Q: The target is a eukaryotic deoxycytidylate deaminase, with this sequence: SKIWHNNTTTIHGATDYPPIKREDILESAQYFMGVALLAAQRSRDPSTQVGACIVNEEKKIVGVGYNGMPNGCGDDTLPWRRSGDSPVETKYFYVCHAELNAIMNKNSADLKGCTIYVTLFPCNECSKLLIQAGIKNVIYLSDKYHDDEKTVASRRMLDLAGIPYQNSFVRMKAVG

The starting design is a 63-residue minibinder: SDPNEDIFILENPGLPMIIRLQRLAEDEVRVTLTFSNGETLSEIITRQQSENLKRFLRELEKQ

Here is the predicted structure of the unmutated complex.
Amino acid sequence: SKIWHNNTTTIHGATDYPPIKREDILESAQYFMGVALLAAQRSRDPSTQVGACIVNEEKKIVGVGYNGMPNGCGDDTLPWRRSGDSPVETKYFYVCHAELNAIMNKNSADLKGCTIYVTLFPCNECSKLLIQAGIKNVIYLSDKYHDDEKTVASRRMLDLAGIPYQNSFVRMKAVG
Amino acid sequence: SDPNEDIFILENPGLPMIIRLQRLAEDEVRVTLTFSNGETLSEIITRQQSENLKRFLRELEKQ
């Protein structure tokens, strides 16, 4: 964040320089990404837990989701494994991504102009949903699959749609 | 370090978020997020969920 030592409070008494909006945005991003992180903990996916939090322009949460099997299908019935003899035996034919669930759980008439906070960069299918829902900003924590072709497609679509995406952290550090 | 506690710090410059994982019982871990303004969010999760979260956070550390 910016500090005040060289261009702020001590020297600049004469300007109408507003407070640093970037710092306000970063504090909100912490909270909403925190909500997404906790939502991810509800996922029963043994390998990948993803959470998402959709926030409107008034900074109100209007949707929260995590990856899971469709309602009524039973997390103990459909397969969670990532490989099998056929795609029908893997989780990929069944699992609903956090972004889809956040959109479908929305507490608002529409999502135009909203920001999504998601713990893992959205895949190509979810990027289509975000665009069609009117999401205006994507904030993510992990870009683990940055070079995956599906992720390349996601960035291409988001770029063409004029939807910015940015990482929500600069550094992570384990302590103890 | 405390064997029942793990601490991770997720930073933007000057705006840390602290993630604390405290084992309360064999299958209960309290996860607490402390934001830079001092507010917190907390939830009780299972031991497996805690291990999944720690794995995710350690993967982020390597980015």

Where do they meet?

A: The binder's first strand pairs with target residues V170 to V175. Its sheet covers the target helix bearing Q30, Y31 and L38, and its helix reaches the target loop from L141 to K144. All structures and binding effects here are computed predictions, not experimental findings. Each round mutates the template, the best design so far, and only improvements carry forward.

Q: Binder I9 pairs with target K173 and touches V175, while binder V31 meets target L38. Would ordering I9Q with V31M give me a better binder?

A: No, a far worse one is predicted, with no reliable pose. Glutamine may suit the valine contact poorly, or methionine may crowd the target helix.

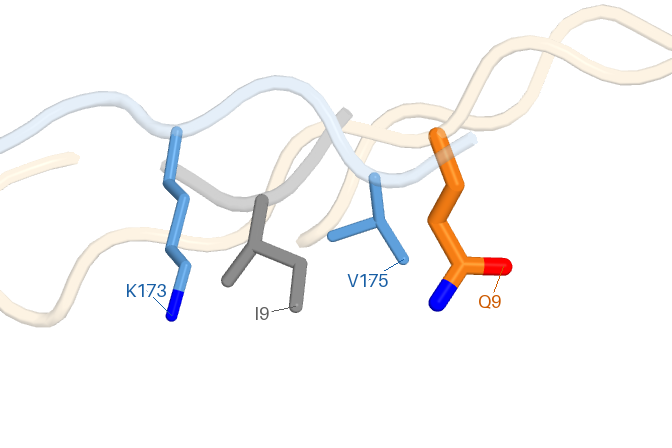
I9Q, laid onto the template's pose, near target K173 and V175, with the old side chain gray, the new orange and target residues blue. Dashes in these pictures mark polar contacts in a single prediction; the text counts only contacts that most of the models share.

Q: Binder P16 hydrogen-bonds through its backbone to target Q30, and binder F56 rests against target L37, L141 and S142. Are P16Q and F56H likely to reinforce the interaction?

A: No, they are predicted to undermine it severely, leaving the binder's placement uncertain. Histidine may be too polar for the leucines, and losing proline may loosen the second strand.

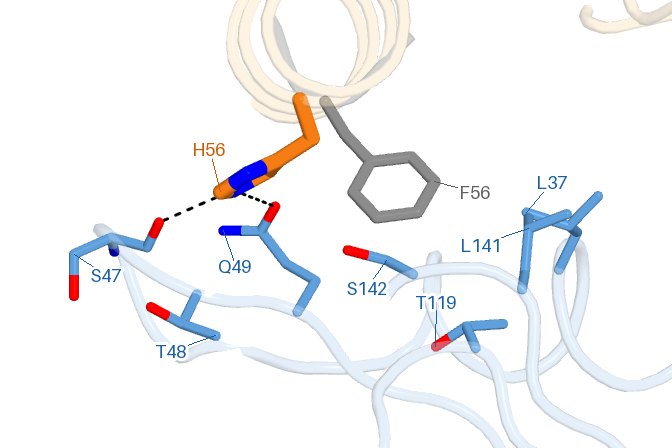
F56H among target residues including L37, L141 and S142.

Q: Binder I7 pairs with and leans on target V175. With I7M, plus F56N at that leucine patch, would the binder hold on more firmly?

A: No, much less firmly in the prediction, and no dependable complex emerges. Both polar replacements for F56 fare badly, suggesting the patch needs a hydrophobic partner, though neither comes alone.

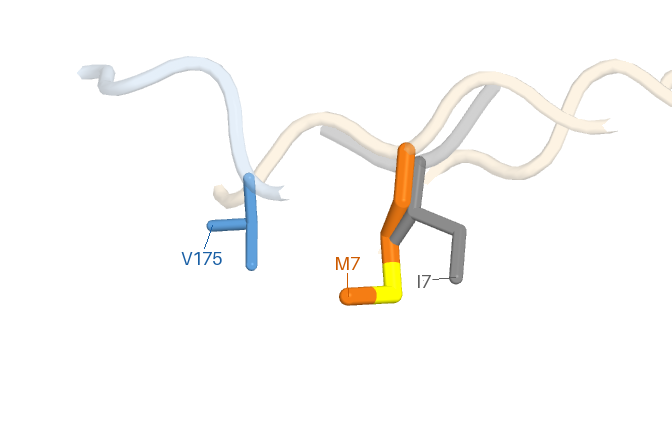
I7M beside target V175.

Q: Binder L15 contacts target L26 and Q30, and binder L53 touches target Q41. My budget covers only improvements. Does L15K with L53R qualify?

A: It doesn't; predicted binding drops steeply, and the pose is unresolved. Partly burying two positive charges where leucines sat is a plausible cost.

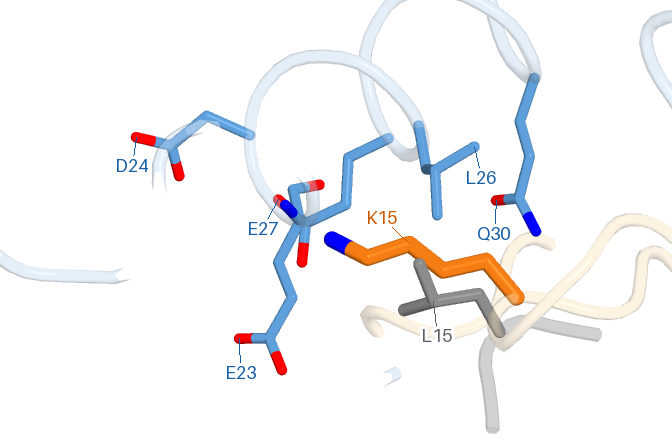
L15K, laid onto the template's pose, near target L26, E27 and Q30.

Q: Binder E11 pairs with target V170 and R171 and forms a salt bridge with the latter. Binder L41 covers target Y31 and L38. How would E11R with L41V shift binding?

A: It is expected to weaken greatly, with no trustworthy pose. Arginine would face another positive charge, and valine may fall short of the target helix.

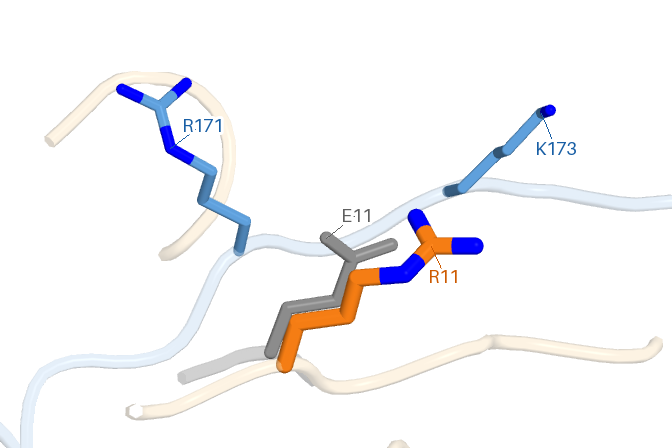
E11R near target R171 and K173.

Q: Binder N12 hydrogen-bonds to the backbone of target S168, and binder P13 touches target V170. Would N12T with P13G be a better binder to order?

A: Yes, a far better one by prediction, and it becomes the template. T12 keeps the backbone bond, adds a bond to target S168's side chain and nestles against it. G13 pairs backbone to backbone with the same serine. Binder E11 and L57 also gain contact with target V170 and M172, respectively. Proline lacks an amide hydrogen and restricts the chain, so removing it may let the strand pairing extend, although either mutation could contribute.

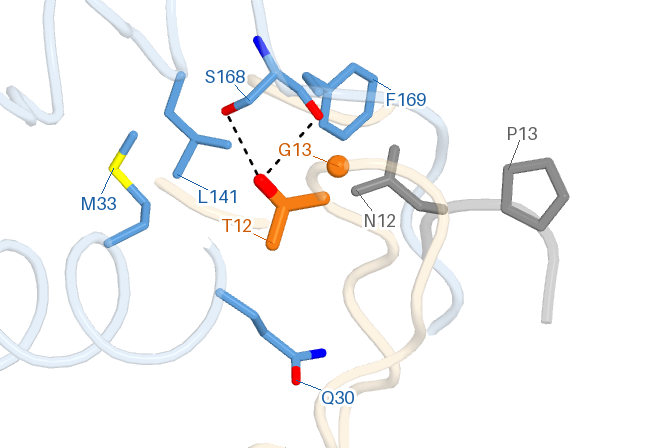
N12T and P13G near target S168 and F169, with the old binder laid onto the new pose.

Q: Binder L10 sits among target L141, F169 and M172, and binder E61 also touches that methionine. Should L10W with E61L reinforce the interaction?

A: No, the modelled interaction is badly undermined, and the binder finds no convincing position. Tryptophan is probably too bulky for the pocket, though E61L may share the blame.

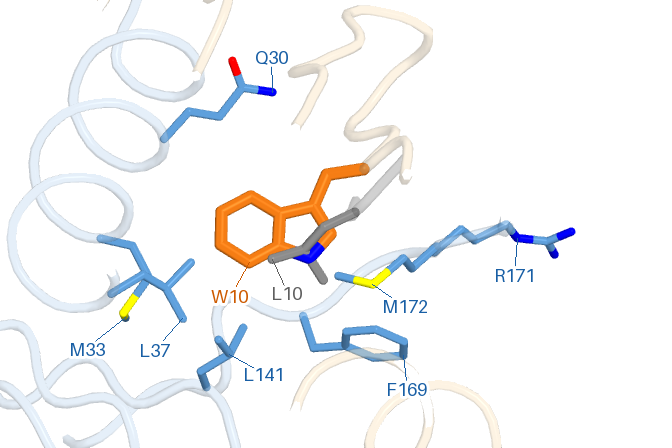
L10W amid target L141, F169 and M172.

Q: Binder M17 lies against target Q30. Would M17R, with L10F in that pocket, give a firmer hold?

A: No, a much looser one is predicted. F10 keeps only target M172, and R17 hardly reaches target Q30. Despite some new contacts elsewhere, binder E11 loses its backbone bond to target V170. The ring may fit poorly and pry at the neighboring strand pairing.

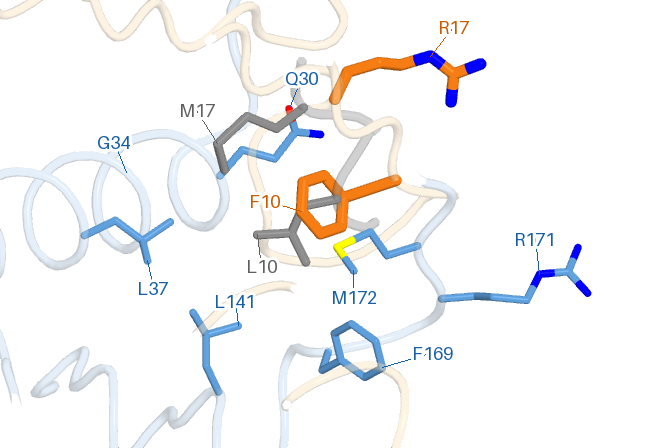
L10F and M17R with target Q30, L141, F169 and M172.

Q: E11H changes the partner of target R171, and M17Y the neighbor of target Q30. Does this pair earn a place in my budget?

A: It doesn't; computed binding falls sharply. H11 keeps the backbone pairing but trades the salt bridge for a hydrogen bond. Y17 adds target L37, while binder T12 loses its hydrogen bonds to target S168. Together with E11R, this suggests the negative charge matters, without proving it.

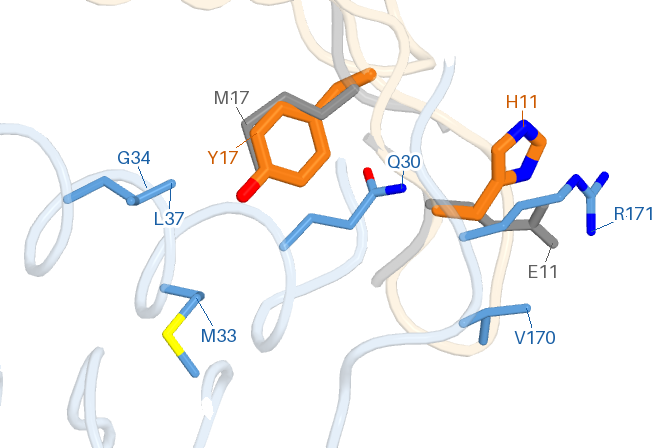
E11H and M17Y with target Q30, L37, V170 and R171.

Q: Binder F35, in the third strand, lies across target Q30, Y31 and G34, and binder M17 shares that glutamine. What would M17N with F35N do to binding?

A: It would weaken greatly, according to the model, which cannot place the binder with confidence. Target G34 has no side chain, so it probably leaves a hollow that a ring fills far better than a small polar amide.

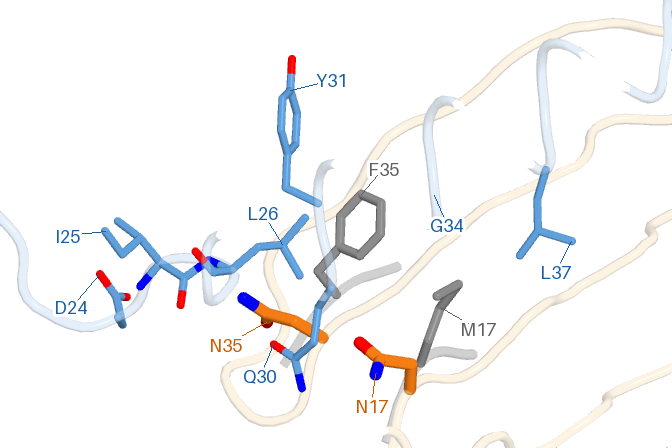
F35N and M17N near target Q30, Y31 and G34.

Q: Binder L41 now spans target Y31, V35 and L38. Binder E43 touches target L38 and forms a salt bridge with target R42. Would ordering L41W with E43T improve on the template?

A: No, expect a far worse binder. W41 retains only target L38, which T43 merely grazes, and the salt bridge disappears. Tryptophan seems to follow this helix surface less well than leucine, and threonine cannot replace the charge.

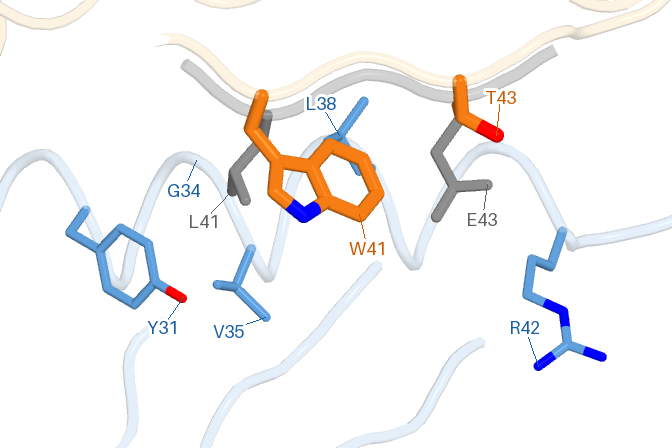
L41W and E43T facing target Y31, V35, L38 and R42.

Q: Binder G13, in a loop, pairs with target S168, and the binder's terminal Q63 hydrogen-bonds to the backbone of target D143. Are G13F and Q63E likely to reinforce the interaction?

A: Yes, it is predicted to be reinforced, and both enter the template. F13 keeps the backbone pairing and settles against target L26, A29, I139 and S168. E63 keeps its bond, adds one to target S142 and lies against target S142 and K144. Binder T12 loses its hydrogen bonds to target S168, but covering a hydrophobic patch and securing the tail plausibly outweigh that.

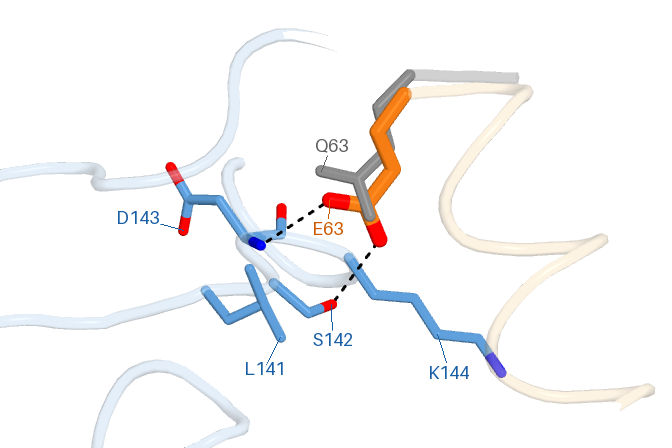
Q63E beside target S142, D143 and K144.

Q: Binder R58 only brushes target M172, while binder L10 still occupies its pocket. With L10D and R58I, would the binder grip more firmly?

A: No, far less firmly in the model. D10 touches target V170 and M172 but gives up L141 and F169, and I58 makes no lasting contact. Backbone bonds to target R171 and S168 also break. A charge is probably unwelcome in this greasy pocket, where leucine seems to suit both the shape and the chemistry.

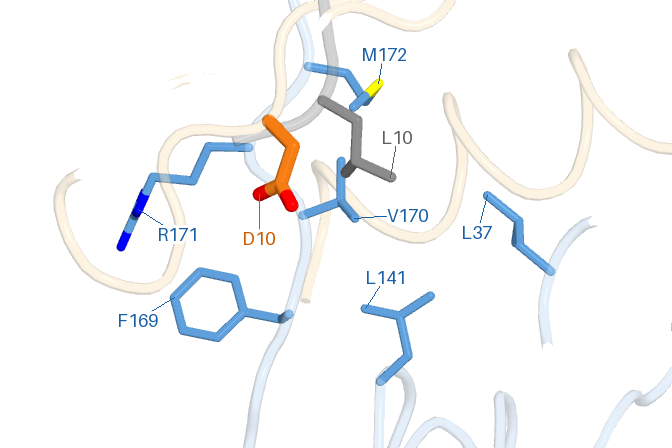
L10D near target L141, F169, V170 and M172.

Q: Binder N52, on the helix, touches target Q49, and binder E63 lies along target S142 to K144. Does N52T with E63R qualify for my budget?

A: It doesn't; predicted binding goes down. T52 still meets target Q49, but R63 only skims target D143. Despite gains elsewhere, the lost tail contacts are the likelier cause, perhaps because target K144 repels arginine.

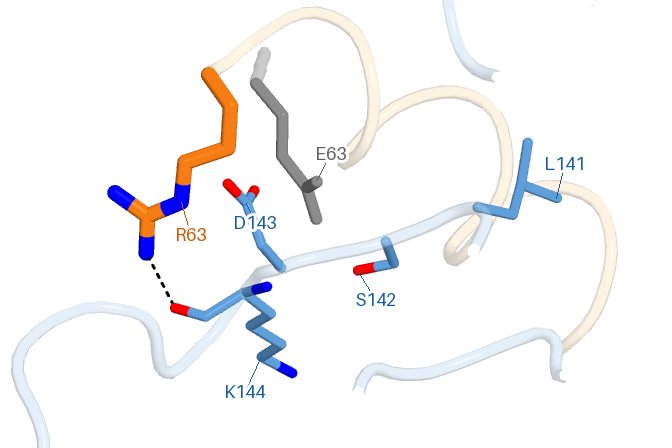
E63R beside target S142, D143 and K144.

Q: Binder L15 rests on target L26 and E27 and bonds through its backbone to target Q30. Binder L57 touches target M172. How would binding shift with L15M and L57Y?

A: It is predicted to weaken. Both new residues keep the old partners, while target L37 loses binder F56 and gains binder M17. These contacts do not clearly explain the decline.

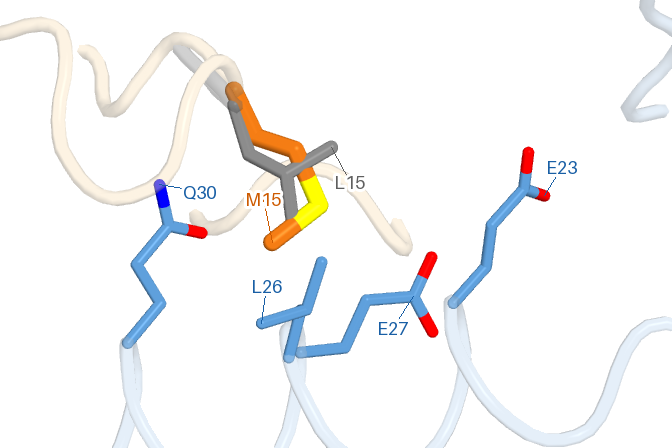
L15M near target E23, L26, E27 and Q30.

Q: Binder I7 still sits against target V175, and binder K62 has no stable partner on the target. Would ordering I7V with K62E get me a better binder?

A: No, a roughly equivalent one is predicted, so the template stays. V7 preserves the pairing and side-chain contact with target V175, and E62 remains unengaged. Valine, branched like isoleucine and similarly at home in strands, probably does the same job.

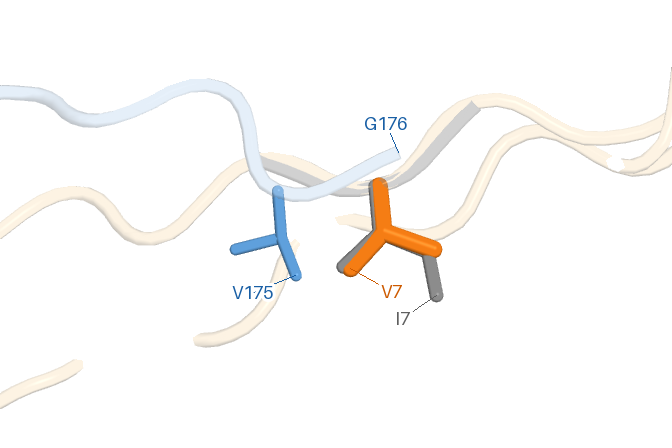
I7V beside target V175 and G176.

Q: Binder N52 meets target Q49, and binder L53 presses on target L37 and Q41. Is N52S with L53T likely to reinforce the interaction?

A: No, the computed interaction is heavily undermined. S52 loses steady contact, T53 scarcely reaches target L37, and the binder shifts, with T12 coming away from target S168. The shorter side chains may leave the helix poorly supported.

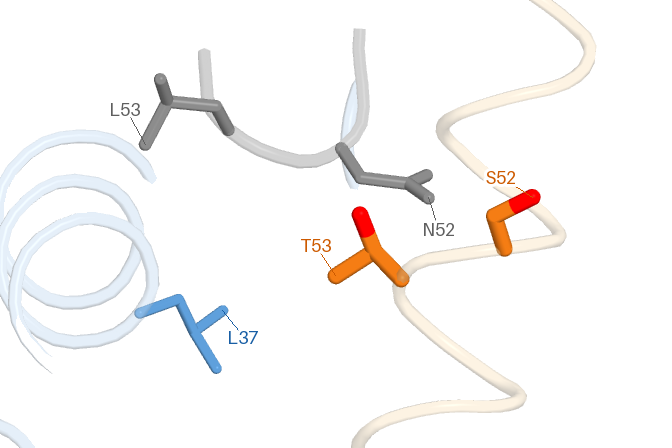
L53T and N52S with target L37, the old binder laid onto the new pose.

Q: Binder F13 covers target L26, A29, I139 and S168, and binder L57 meets target M172. Would F13S with L57F hold the target more firmly?

A: No, less firmly by prediction. S13 keeps the backbone bond to target S168 but leaves the hydrophobic patch, while F57 still touches target M172. That suggests the ring at position 13 contributes, although L57F may carry its own cost.

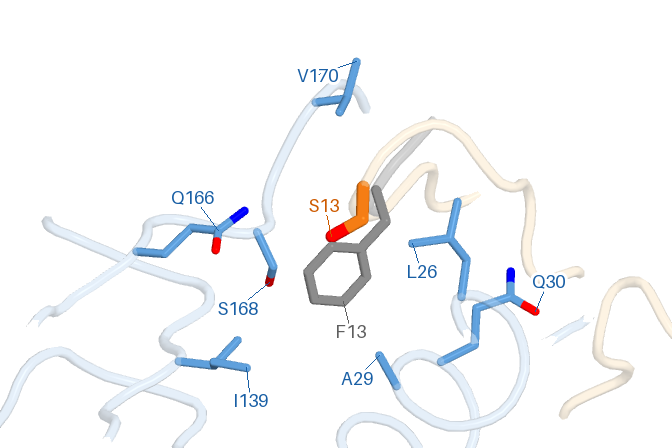
F13S near target L26, A29, I139 and S168.

Q: Which design comes out best overall?

A: The one carrying N12T, P13F (by way of glycine) and Q63E. It is predicted to bind far better than the start, with a confidently modelled interface: SDPNEDIFILETFGLPMIIRLQRLAEDEVRVTLTFSNGETLSEIITRQQSENLKRFLRELEKE

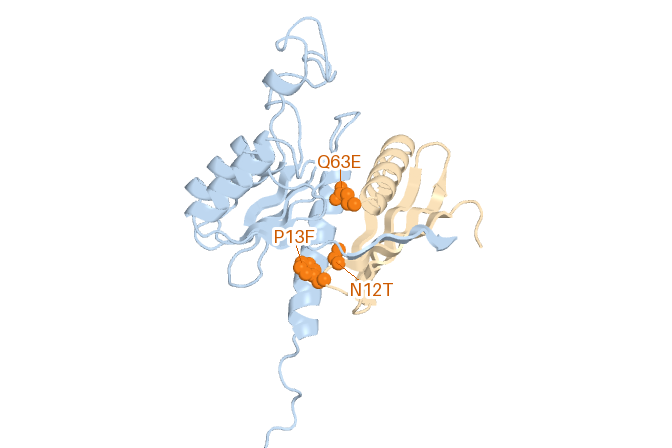
The final complex, with the target pale blue, the binder pale orange and the side chains that differ from the start as orange spheres.

Q: What does this target want from a binder?

A: The predictions favor backbone pairing that runs from target V175 to S168, with well-fitted hydrophobic side chains alongside. On the binder, that means leucine at 10 for the pocket of target L141, F169 and M172, and phenylalanine rather than proline at 13. Binder F35 and F56, with leucines at 15, 41 and 53, cover the target helix and nearby loop, and position 7 appears to accept isoleucine or valine. Around the edge, glutamates at 11, 43 and 63 are favored, near target R171, R42 and K144, respectively.

The predictions disfavor rings or a negative charge at 10, polar replacements for the buried residues, resizing L41, and removing or reversing those acidic charges. Because every round changes two residues, each preference for a single position remains an inference.